# Reading a Toxin-Binding Antibody One Substitution at a Time

The target is a RelE/ParE family toxin of a type II toxin-antitoxin system, from Alphaproteobacteria; its sequence, possibly one domain of the protein, is MKVRFSRQARADLAEITAVISRDNPRRAETYTDELEAACTGLSDTPEAFQVFRRRNGQEIRRRPYGNYVILYRINGRHVDILRIIHGARNYQRLFPPPA
The starting antibody Fv, heavy and light variable chains, with residues numbered sequentially along each chain, is VH: QVQLQQSRAELARPGASVKMSCKASGYDITERSIQWVKQRPGQALEWIGYIWARYDESKNNQKFKDKATLTADKSSSTAYMQLSSLTSDDSAVYYCARRKFREAYWGQGTTLTVSS VL: DIVLTQSPAILSVTPGDSVSLSCRASQSIREVLHWYQQRSHESPRLLITYASHSASGIPSRFSGNGSGTDFTLNINSVETEDFGMYFCQQPGTDIDTFGGGTKLEIK

Predicted starting complex, target first:
Amino acid sequence: MKVRFSRQARADLAEITAVISRDNPRRAETYTDELEAACTGLSDTPEAFQVFRRRNGQEIRRRPYGNYVILYRINGRHVDILRIIHGARNYQRLFPPPA
Amino acid sequence: QVQLQQSRAELARPGASVKMSCKASGYDITERSIQWVKQRPGQALEWIGYIWARYDESKNNQKFKDKATLTADKSSSTAYMQLSSLTSDDSAVYYCARRKFREAYWGQGTTLTVSS
Amino acid sequence: DIVLTQSPAILSVTPGDSVSLSCRASQSIREVLHWYQQRSHESPRLLITYASHSASGIPSRFSGNGSGTDFTLNINSVETEDFGMYFCQQPGTDIDTFGGGTKLEIK
């Protein structure tokens, strides 16, 4: 299994770094590395975390990590990291249920 | 290619100060912190502290609070460590290092010998 | 502060043996633990990051596992270039900590 980051997931990591860096630059550095490791680790256990959303035959799964949630899907031989969002955010609006 | 090139070996007398350099190339020095590590012959690695040039942020291990001063010059892409009030216990190899997730880059080390 | 305790201090093996090195943390560090190799007169080299992720360019005979407080570095079929020191590291929020090391030496 190979892990791929979407453009939005990369932007999410950059935003997380910027937010934490305001008060603790060292923790921003270490925390975003931890998040990237948690994403990459999904290649070993891609089905270990609960399905958050089912849509058009696709399962979007979520892995909590601290105050953040990693949203991902299994796409053939790849794990696609879709978003990395603060758990207090209403990320359900990003993946609406089918009409 | 990321490289960290450290300054050459130093010989100093007790009570003196020395300033070592760690020149970064192949990446923007403001991207990540530079770590400093001490190793006496045959002994384990000791973390001294870090400097992150983007934020002018440094922090030392408490053991090195009054011993080591960490600075950086963004324009020359160089981090510095000054060791003050040298004693024989300061004789060691000093490394600079930069880590990013699955990568780590270490300088070649600067040997400091403190002798009377 | 977090203390990392490595065992054994010295491990004598013959090339071709498979070995495991231990690092134990004084409190849970989840999976935030790195392994380094240091050959004589060389800089440390990153082997494993975040307990189980291989660093770039590291041979597959090196692997890591563990979480919480107990961590293991495995070397399958030790080669002559593998002899040297092995350190674990925990990059803390404020302070990085290294273990005392395990010396891997030829029997």
């Amino acid at each position: 299994m190979k892990v791929r980051f979407s453009r939005q997931a990369r932007a999410d990591l950059a935003e997380i770094t910027a937010v934490i860096s305001r008060d603790n630059p060292r923790r921003a550095e270490t925390y975003t590395d931890e998040l990237e490791a948690a994403c990459t680790g999904l290649s070993d256990t891609p089905e270990a975390f609960q399905v958050f959303r089912r849509r058009n035959g696709q399962e979007i799964r979520r892995r909590p990590y601290g105050n953040y949630v990693i949203l991902y899907r299994i796409n053939g031989r790849h794990v696609d990291i879709l978003r990395i969002i603060h758990g207090a955010r209403n990320y359900q609006r990003l993946f609406p249920p089918p009409a | 290619q990321v490289q960290l090139q450290q300054s050459r070996a130093e010989l100093a007398r007790p009570g003196a100060s020395v300033k070592m350099s760690c020149k970064a190339s192949g990446y923007d020095i403001t991207e990540r912190s530079i770590q400093w590590v001490k190793q006496r012959p045959g002994q384990a690695l000791e973390w001294i502290g870090y400097i992150w040039a983007r934020y002018d942020e440094s922090k030392n291990n408490q053991k090195f609070k009054d011993k080591a001063t960490l600075t950086a010059d963004k324009s020359s892409s160089t981090a510095y460590m000054q060791l003050s009030s040298l004693t024989s216990d300061d004789s060691a190899v000093y490394y600079c290092a930069r880590r990013k997730f699955r990568e780590a880059y270490w300088g070649q080390g600067t040997t400091l010998t403190v002798s009377s | 502060d977090i203390v990392l305790t490595q065992s054994p201090a010295i491990l004598s093996v013959t090339p071709g043996d498979s070995v495991s090195l231990s690092c134990r943390a004084s409190q849970s560090i989840r999976e935030v633990l790195h392994w380094y190799q240091q050959r004589s007169h060389e800089s440390p080299r990153l082997l494993i990051t975040y307990a189980s992720h291989s660093a770039s360019g590291i041979p597959s005979r090196f692997s890591g596992n563990g979480s919480g407080t107990d961590f293991t570095l495995n070397i399958n079929s030790v080669e002559t270039e593998d002899f040297g020191m092995y350190f674990c590291q925990q990059p803390g929020t404020d302070i990085d900590t290294f273990g005392g090391g395990t010396k891997l030496e030829i029997k």
Everything below, structures and outcomes alike, is computed; none of it has been measured in an assay.

## 1. Heavy-chain Y55T

Y55 sits in CDR-H2, where its side chain hydrogen-bonds to the target's S21 and rests against S21 and P25. The substitution puts a small threonine there instead. What is heavy-chain Y55T likely to do to binding?

Likely nothing: the design is predicted to be level with the starting antibody, which stays the running best. T55 has no steady contact with the target, while the backbone of light-chain G92 gains a hydrogen bond to the target's R26. That new bond may offset part of the loss, though the contacts can't prove it.

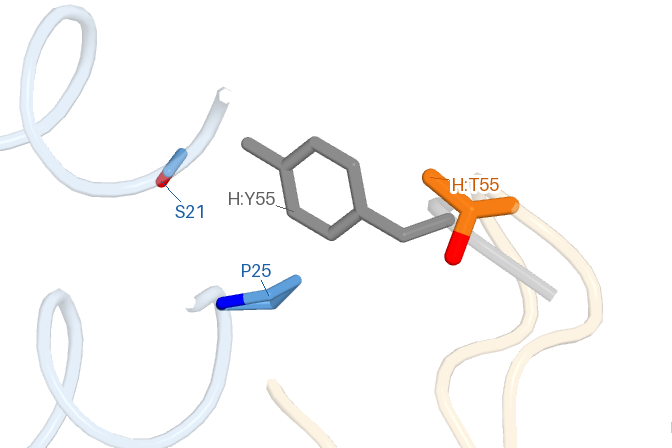
Close-up of heavy-chain Y55T, with the old side chain in gray, the new one in orange and the target's S21 and P25 in blue. Each close-up shows one of several predicted models, with close polar atoms joined by dashes; a bond that most other predictions lack is treated as absent in the text.

## 2. Light-chain Y50D

Y50 in CDR-L2 lays its aromatic ring against the target's D33, E34 and A37. Aspartate is smaller and negatively charged. Could you estimate whether light-chain Y50D strengthens, weakens or preserves binding to the target?

It weakens binding, by this estimate, and the running best stays as it was. The model finds no dependable placement for D50, so there are no new contacts to read. A likely reason is the loss of the ring's broad packing surface; a negative charge near D33 and E34 would not help either.

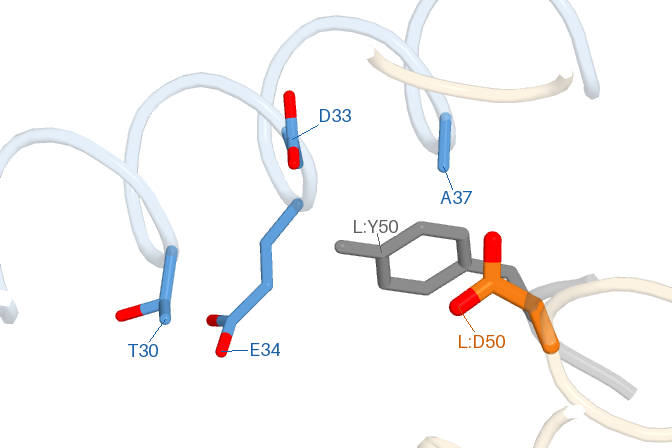
Close-up of light-chain Y50D beside the target's T30, D33, E34 and A37.

## 3. Light-chain T93S

T93 in CDR-L3 packs against the target's R27. Serine keeps the hydroxyl but drops a methyl group. Is the light-chain T93S variant a stronger binder than the running best?

No, it is predicted to be equivalent, and the substitution is not carried forward. S93 only grazes the target's N24, R26 and R27. Elsewhere, the G92 backbone gains a hydrogen bond to R26, while light-chain R30 loses its bond to Y65 of the target. The change in side chain is small, which probably explains the small effect.

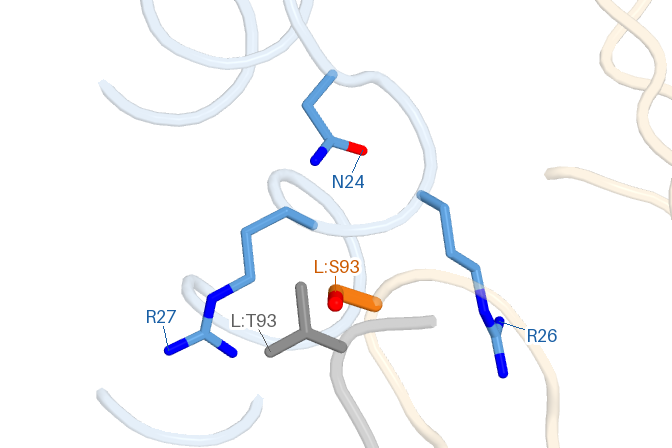
Close-up of light-chain T93S, with the target's N24, R26 and R27 drawn.

## 4. Heavy-chain Y55F

Back to CDR-H2, where Y55 hydrogen-bonds to the target's S21 and packs on S21 and P25. Phenylalanine keeps the ring and removes the hydroxyl. What is heavy-chain Y55F likely to do to binding?

Likely nothing; the running best is unchanged. F55 still packs on S21 and P25, without the hydrogen bond. Light-chain G92 again gains its backbone bond to the target's R26, and light-chain H53 loses one to the backbone of A37. The retained ring packing probably helps this design hold level, which suggests that the hydroxyl matters little here.

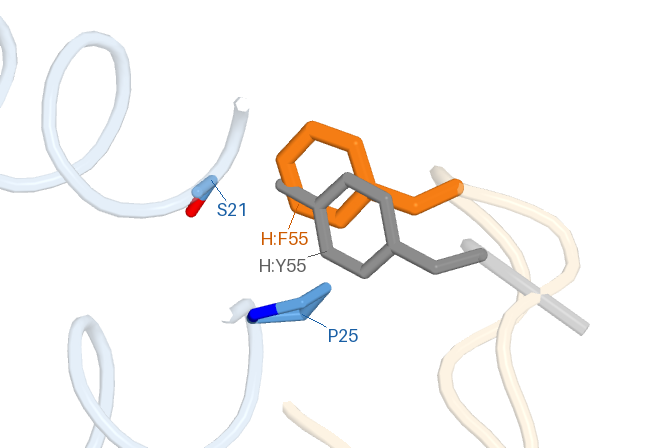
Close-up of heavy-chain Y55F against the target's S21 and P25.

## 5. Light-chain H53V

H53 in CDR-L2 hydrogen-bonds through its side chain to the backbone of the target's A37 and G41, and packs on A37 and T40. Valine is shorter, nonpolar and unable to make those bonds. By your best estimate, does light-chain H53V strengthen, weaken or preserve binding?

It preserves binding, by this estimate, and the running best stays in place. V53 makes only a light contact with the target's T40. Histidine's listed contacts therefore seem to contribute little to the prediction, although the model doesn't show what makes up for them.

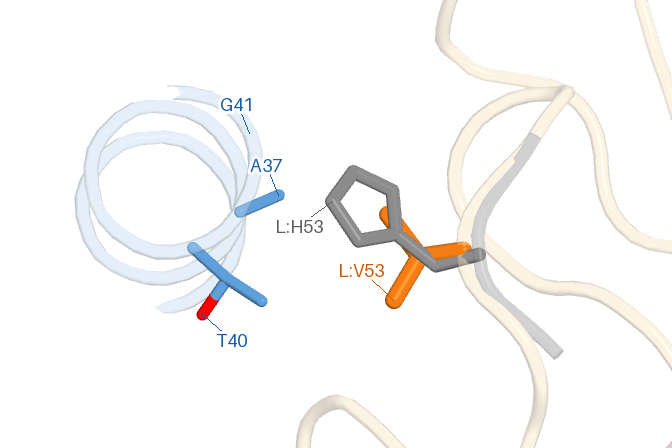
Close-up of light-chain H53V near the target's A37, T40 and G41.

## 6. Light-chain D96N

D96 in CDR-L3 forms a salt bridge with the target's R26. Asparagine is nearly the same size but carries no charge. Is the light-chain D96N variant a stronger binder than the running best?

No, it is predicted to be weaker, so D96 remains. N96 has no pose that the model can commit to. Losing the negative charge that faces R26 may contribute, but without a reliable placement the cause stays open.

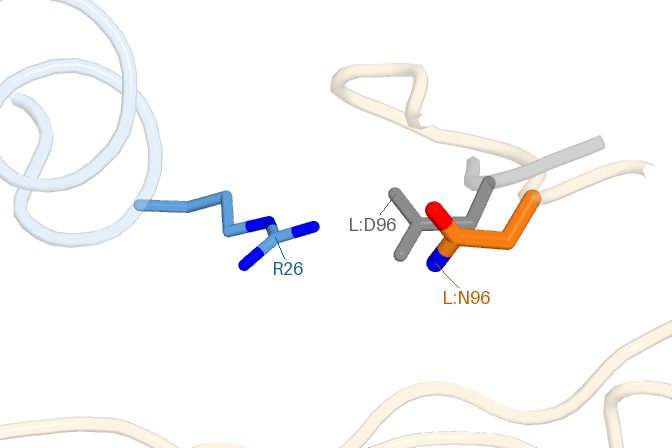
Close-up of light-chain D96N, with the target's R26 drawn.

## 7. Heavy-chain W52F

W52 in CDR-H2 packs its large double ring on the target's P25 and E29. Phenylalanine is also aromatic, but smaller. What is heavy-chain W52F likely to do to binding?

Likely enhance it. This design is predicted to be plainly better, and F52 is carried forward in the new running best. F52 packs on the target's P25 and E29, and now on R26 too. Light-chain R30 loses its hydrogen bond to Y65, with no visible penalty. A smaller ring may simply settle better among these three residues.

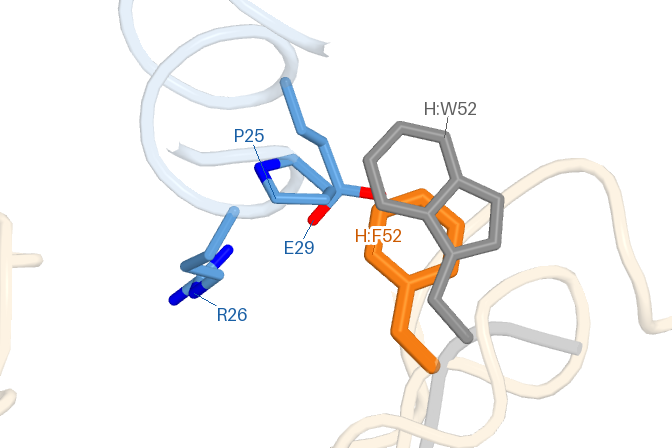
Close-up of heavy-chain W52F with the target's P25, R26 and E29.

## 8. Light-chain D96Q

With F52 in place, position 96 comes up again. D96 still forms its salt bridge with the target's R26; glutamine is longer and uncharged. Would you estimate that light-chain D96Q strengthens, weakens or preserves binding to the target?

It preserves binding, by this estimate, and the running best keeps D96. Q96 barely reaches R26, but light-chain R30 regains its hydrogen bond to the target's Y65, and the backbone of light-chain P91 gains one to R26. These may compensate. Since glutamine, like asparagine, has no charge, lost charge alone can't account for both results.

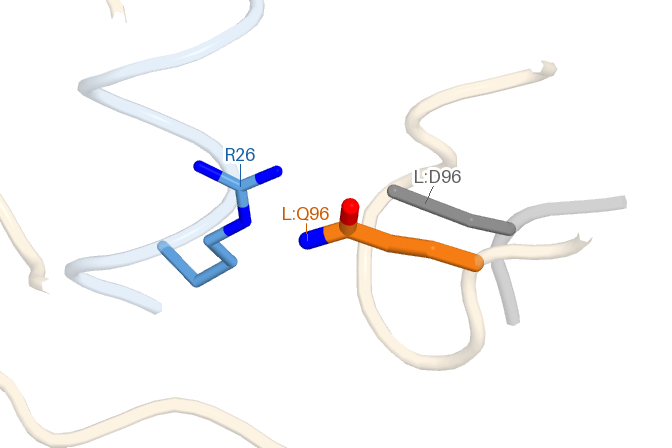
Close-up of light-chain D96Q and the target's R26.

## 9. Light-chain Y50K

Y50 in CDR-L2 still packs on the target's D33, E34 and A37. Lysine brings a long, flexible chain and a positive charge into an area with two acidic residues. Is the light-chain Y50K variant a stronger binder than the running best?

No, it is predicted to be far weaker, and Y50 stays. K50 has no dependable pose. Opposite charge might have looked attractive here, yet neither the acidic nor the basic replacement holds up. What both lack is the aromatic ring, so its packing is the likeliest thing missed.

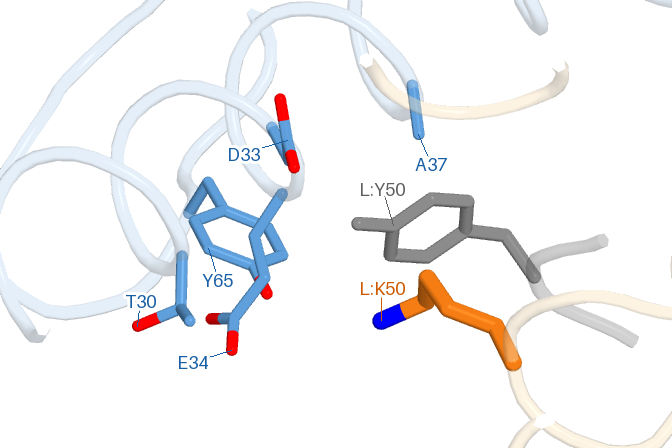
Close-up of light-chain Y50K, with the target's T30, D33, E34, A37 and Y65 drawn.

## 10. Heavy-chain Y55L

In the running best, Y55 packs on the target's P25. Leucine is nonpolar and still bulky, but not aromatic. What is heavy-chain Y55L likely to do to binding?

Likely diminish it, so the running best stands. L55 keeps the contact with P25, but its neighbor F52 no longer packs on the target's E29. That disturbance may be part of the reason. It isn't a full explanation, since threonine held level at this position with even less contact, though alongside W52 rather than F52.

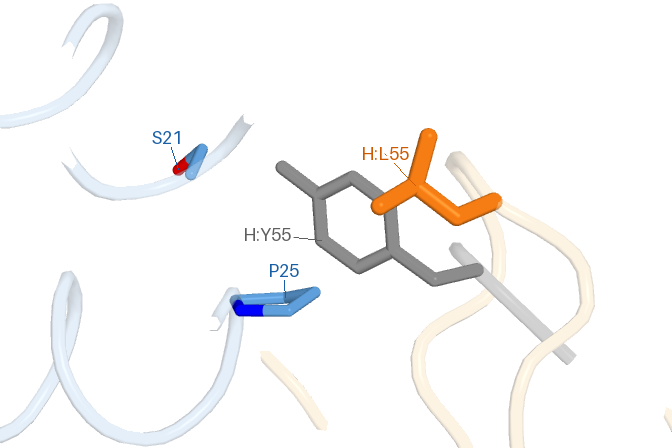
Close-up of heavy-chain Y55L with the target's S21 and P25.

## 11. Heavy-chain Y50R

Heavy-chain Y50, in CDR-H2, packs on the target's R26. Arginine is long enough to reach the same residue but shares its positive charge. What is your estimate: does heavy-chain Y50R strengthen, weaken or preserve binding?

It preserves binding, by this estimate, and the running best is unchanged. R50 still packs on R26 despite the like charges, while heavy-chain E57 loses its packing on the target's P25. The retained packing on R26 may balance the awkward charge.

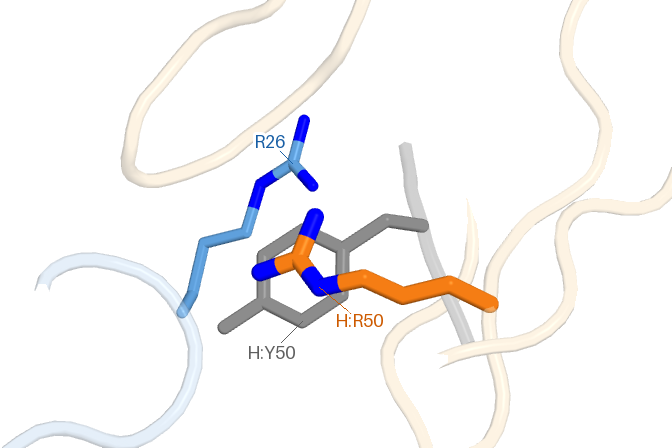
Close-up of heavy-chain Y50R facing the target's R26.

## 12. Heavy-chain F101V

F101 in CDR-H3 packs on the target's E36, A37 and T40, and its backbone hydrogen-bonds to D33. Valine is nonpolar too, but much smaller. Is the heavy-chain F101V variant a stronger binder than the running best?

Yes, it is predicted to be plainly stronger, and V101 joins F52 in the new running best. V101 packs on D33, E36 and A37, giving up T40 and the backbone bond. Light-chain Y50 also loses its packing on D33. The contact list doesn't clearly explain the gain; a compact nonpolar side chain may fit more easily beside A37.

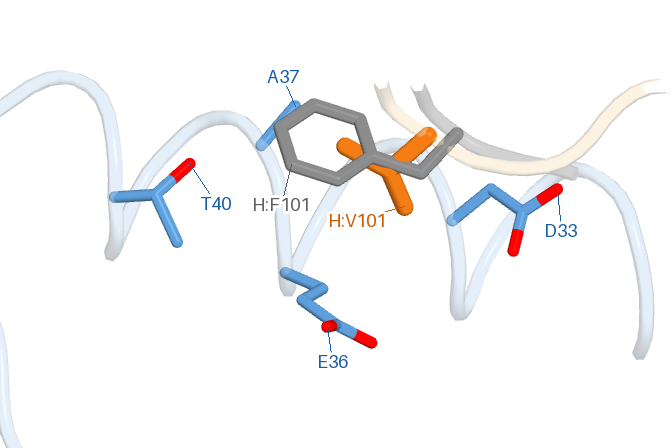
Close-up of heavy-chain F101V with the target's D33, E36, A37 and T40.

## 13. Heavy-chain R102Q

Next door in CDR-H3, R102 lightly touches the target's T40. Glutamine removes the positive charge and shortens the side chain. What is heavy-chain R102Q likely to do to binding?

Likely nothing, and R102 stays in the running best. Q102 makes the same slight contact with T40. With so little contact before or after, a level prediction is unsurprising.

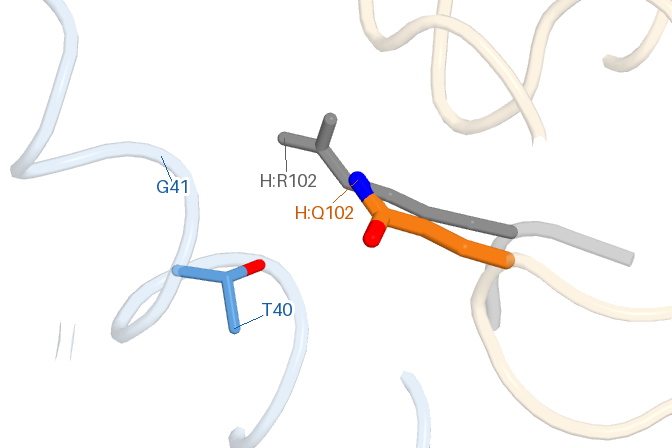
Close-up of heavy-chain R102Q near the target's T40 and G41.

## 14. Heavy-chain Y50T

Heavy-chain Y50 packs on the target's R26, as before. Threonine is small and polar, with little surface to offer. Would heavy-chain Y50T strengthen, weaken or preserve binding, by your best estimate?

It weakens binding, by this estimate, and the running best keeps Y50. T50 hydrogen-bonds to R26, and the backbones of light-chain G92 and T93 add bonds to the same residue. Even so, the design loses ground. Arginine kept its packing here and held level, so the missing bulk against R26 is the likelier cause.

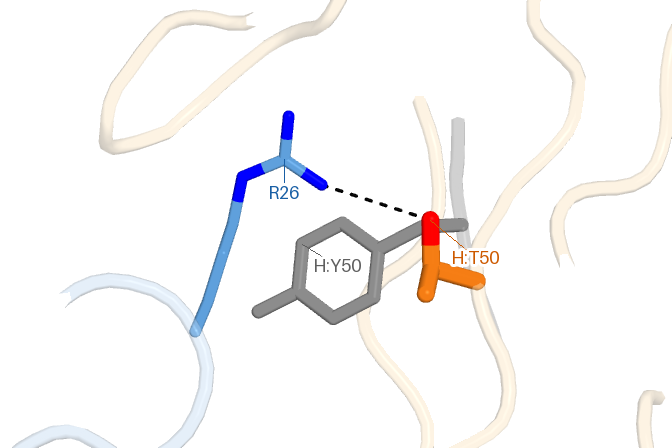
Close-up of heavy-chain Y50T and the target's R26.

## 15. Heavy-chain E31D

E31 in CDR-H1 makes only marginal contact with the target's E29. Aspartate has the same charge on a shorter side chain. Is the heavy-chain E31D variant a stronger binder than the running best?

No, it is predicted to be equivalent, and E31 remains. D31 is just as marginal beside E29. The charge is unchanged and the contact was slight to begin with, so there is little to shift the prediction.

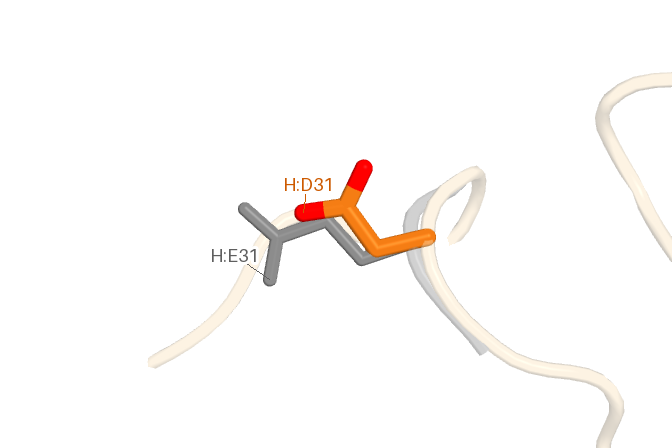
Close-up of heavy-chain E31D, where no target residue is close enough to be drawn.

## 16. Light-chain E31Q

Light-chain E31, in CDR-L1, brushes the target's R63 and Y65. Glutamine is similar in size but neutral. What is light-chain E31Q likely to do to binding?

Likely nothing, so the running best carries on with E31. Q31 has no steady contact with the target. The original touch was slight, and its loss seems to cost little.

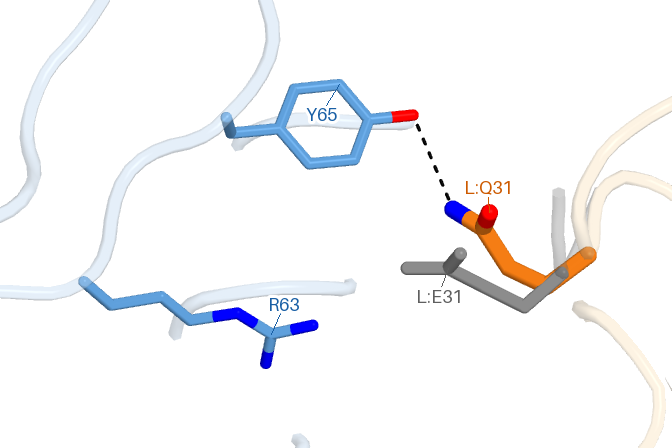
Close-up of light-chain E31Q with the target's R63 and Y65.

## 17. Light-chain H53L

In the running best, light-chain H53 packs on the target's G41. Leucine is nonpolar, and longer than the valine tried here earlier. Does light-chain H53L strengthen, weaken or preserve binding, in your estimate?

It strengthens binding, by this estimate, and L53 enters the running best. L53 packs on the target's A37. Heavy-chain R102 now packs on T40, and light-chain Y50 regains its packing on D33. Nonpolar contact with A37 is a plausible reason, perhaps helped by those neighbors.

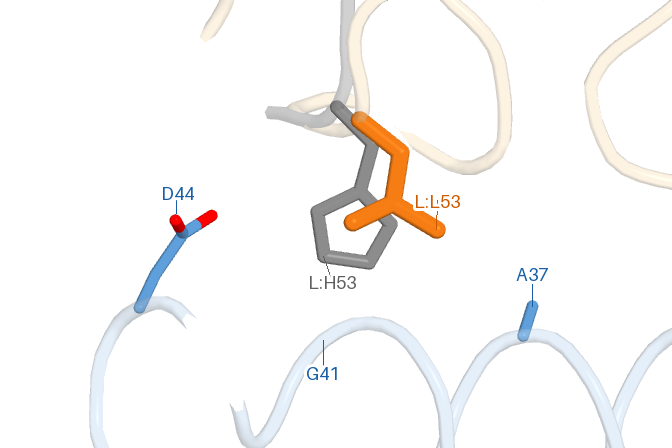
Close-up of light-chain H53L with the target's A37, G41 and D44.

## The final design

The overall best carries heavy-chain W52F + F101V and light-chain H53L. It is predicted to bind far better than the starting antibody, with a confidently modelled interface. Its sequence is VH: QVQLQQSRAELARPGASVKMSCKASGYDITERSIQWVKQRPGQALEWIGYIFARYDESKNNQKFKDKATLTADKSSSTAYMQLSSLTSDDSAVYYCARRKVREAYWGQGTTLTVSS VL: DIVLTQSPAILSVTPGDSVSLSCRASQSIREVLHWYQQRSHESPRLLITYASLSASGIPSRFSGNGSGTDFTLNINSVETEDFGMYFCQQPGTDIDTFGGGTKLEIK

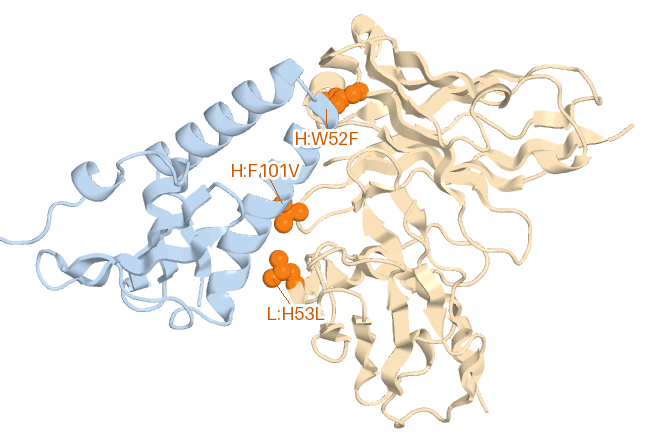
The whole final complex, with the target in pale blue, the binder in pale orange and the side chains that differ from the start as orange spheres.

## What this target wants from a binder

The predictions favor aromatic side chains at two positions above all. Light-chain 50 wants its tyrosine against the target's D33, E34 and A37; avoid charge there, of either sign. Heavy-chain 52 favors phenylalanine over tryptophan beside P25 and E29.

Around A37, compact nonpolar side chains do well: valine at heavy-chain 101 and leucine at light-chain 53. Valine at light-chain 53 gave no gain, but it was tried before the two heavy-chain changes, so the comparison isn't clean.

R26 wants bulk from heavy-chain 50, where tyrosine or arginine serves and threonine falls short. Aspartate is the safe choice at light-chain 96: asparagine is predicted to be worse, while glutamine holds level in a different background. At heavy-chain 55, keep tyrosine and avoid leucine; phenylalanine and threonine were level, but only alongside W52.

Heavy-chain R32, which forms salt bridges with the target's E29 and D33, was never varied, so its importance is untested. Finally, don't judge a design by counting hydrogen bonds: extra bonds to R26 came with level and weaker predictions alike.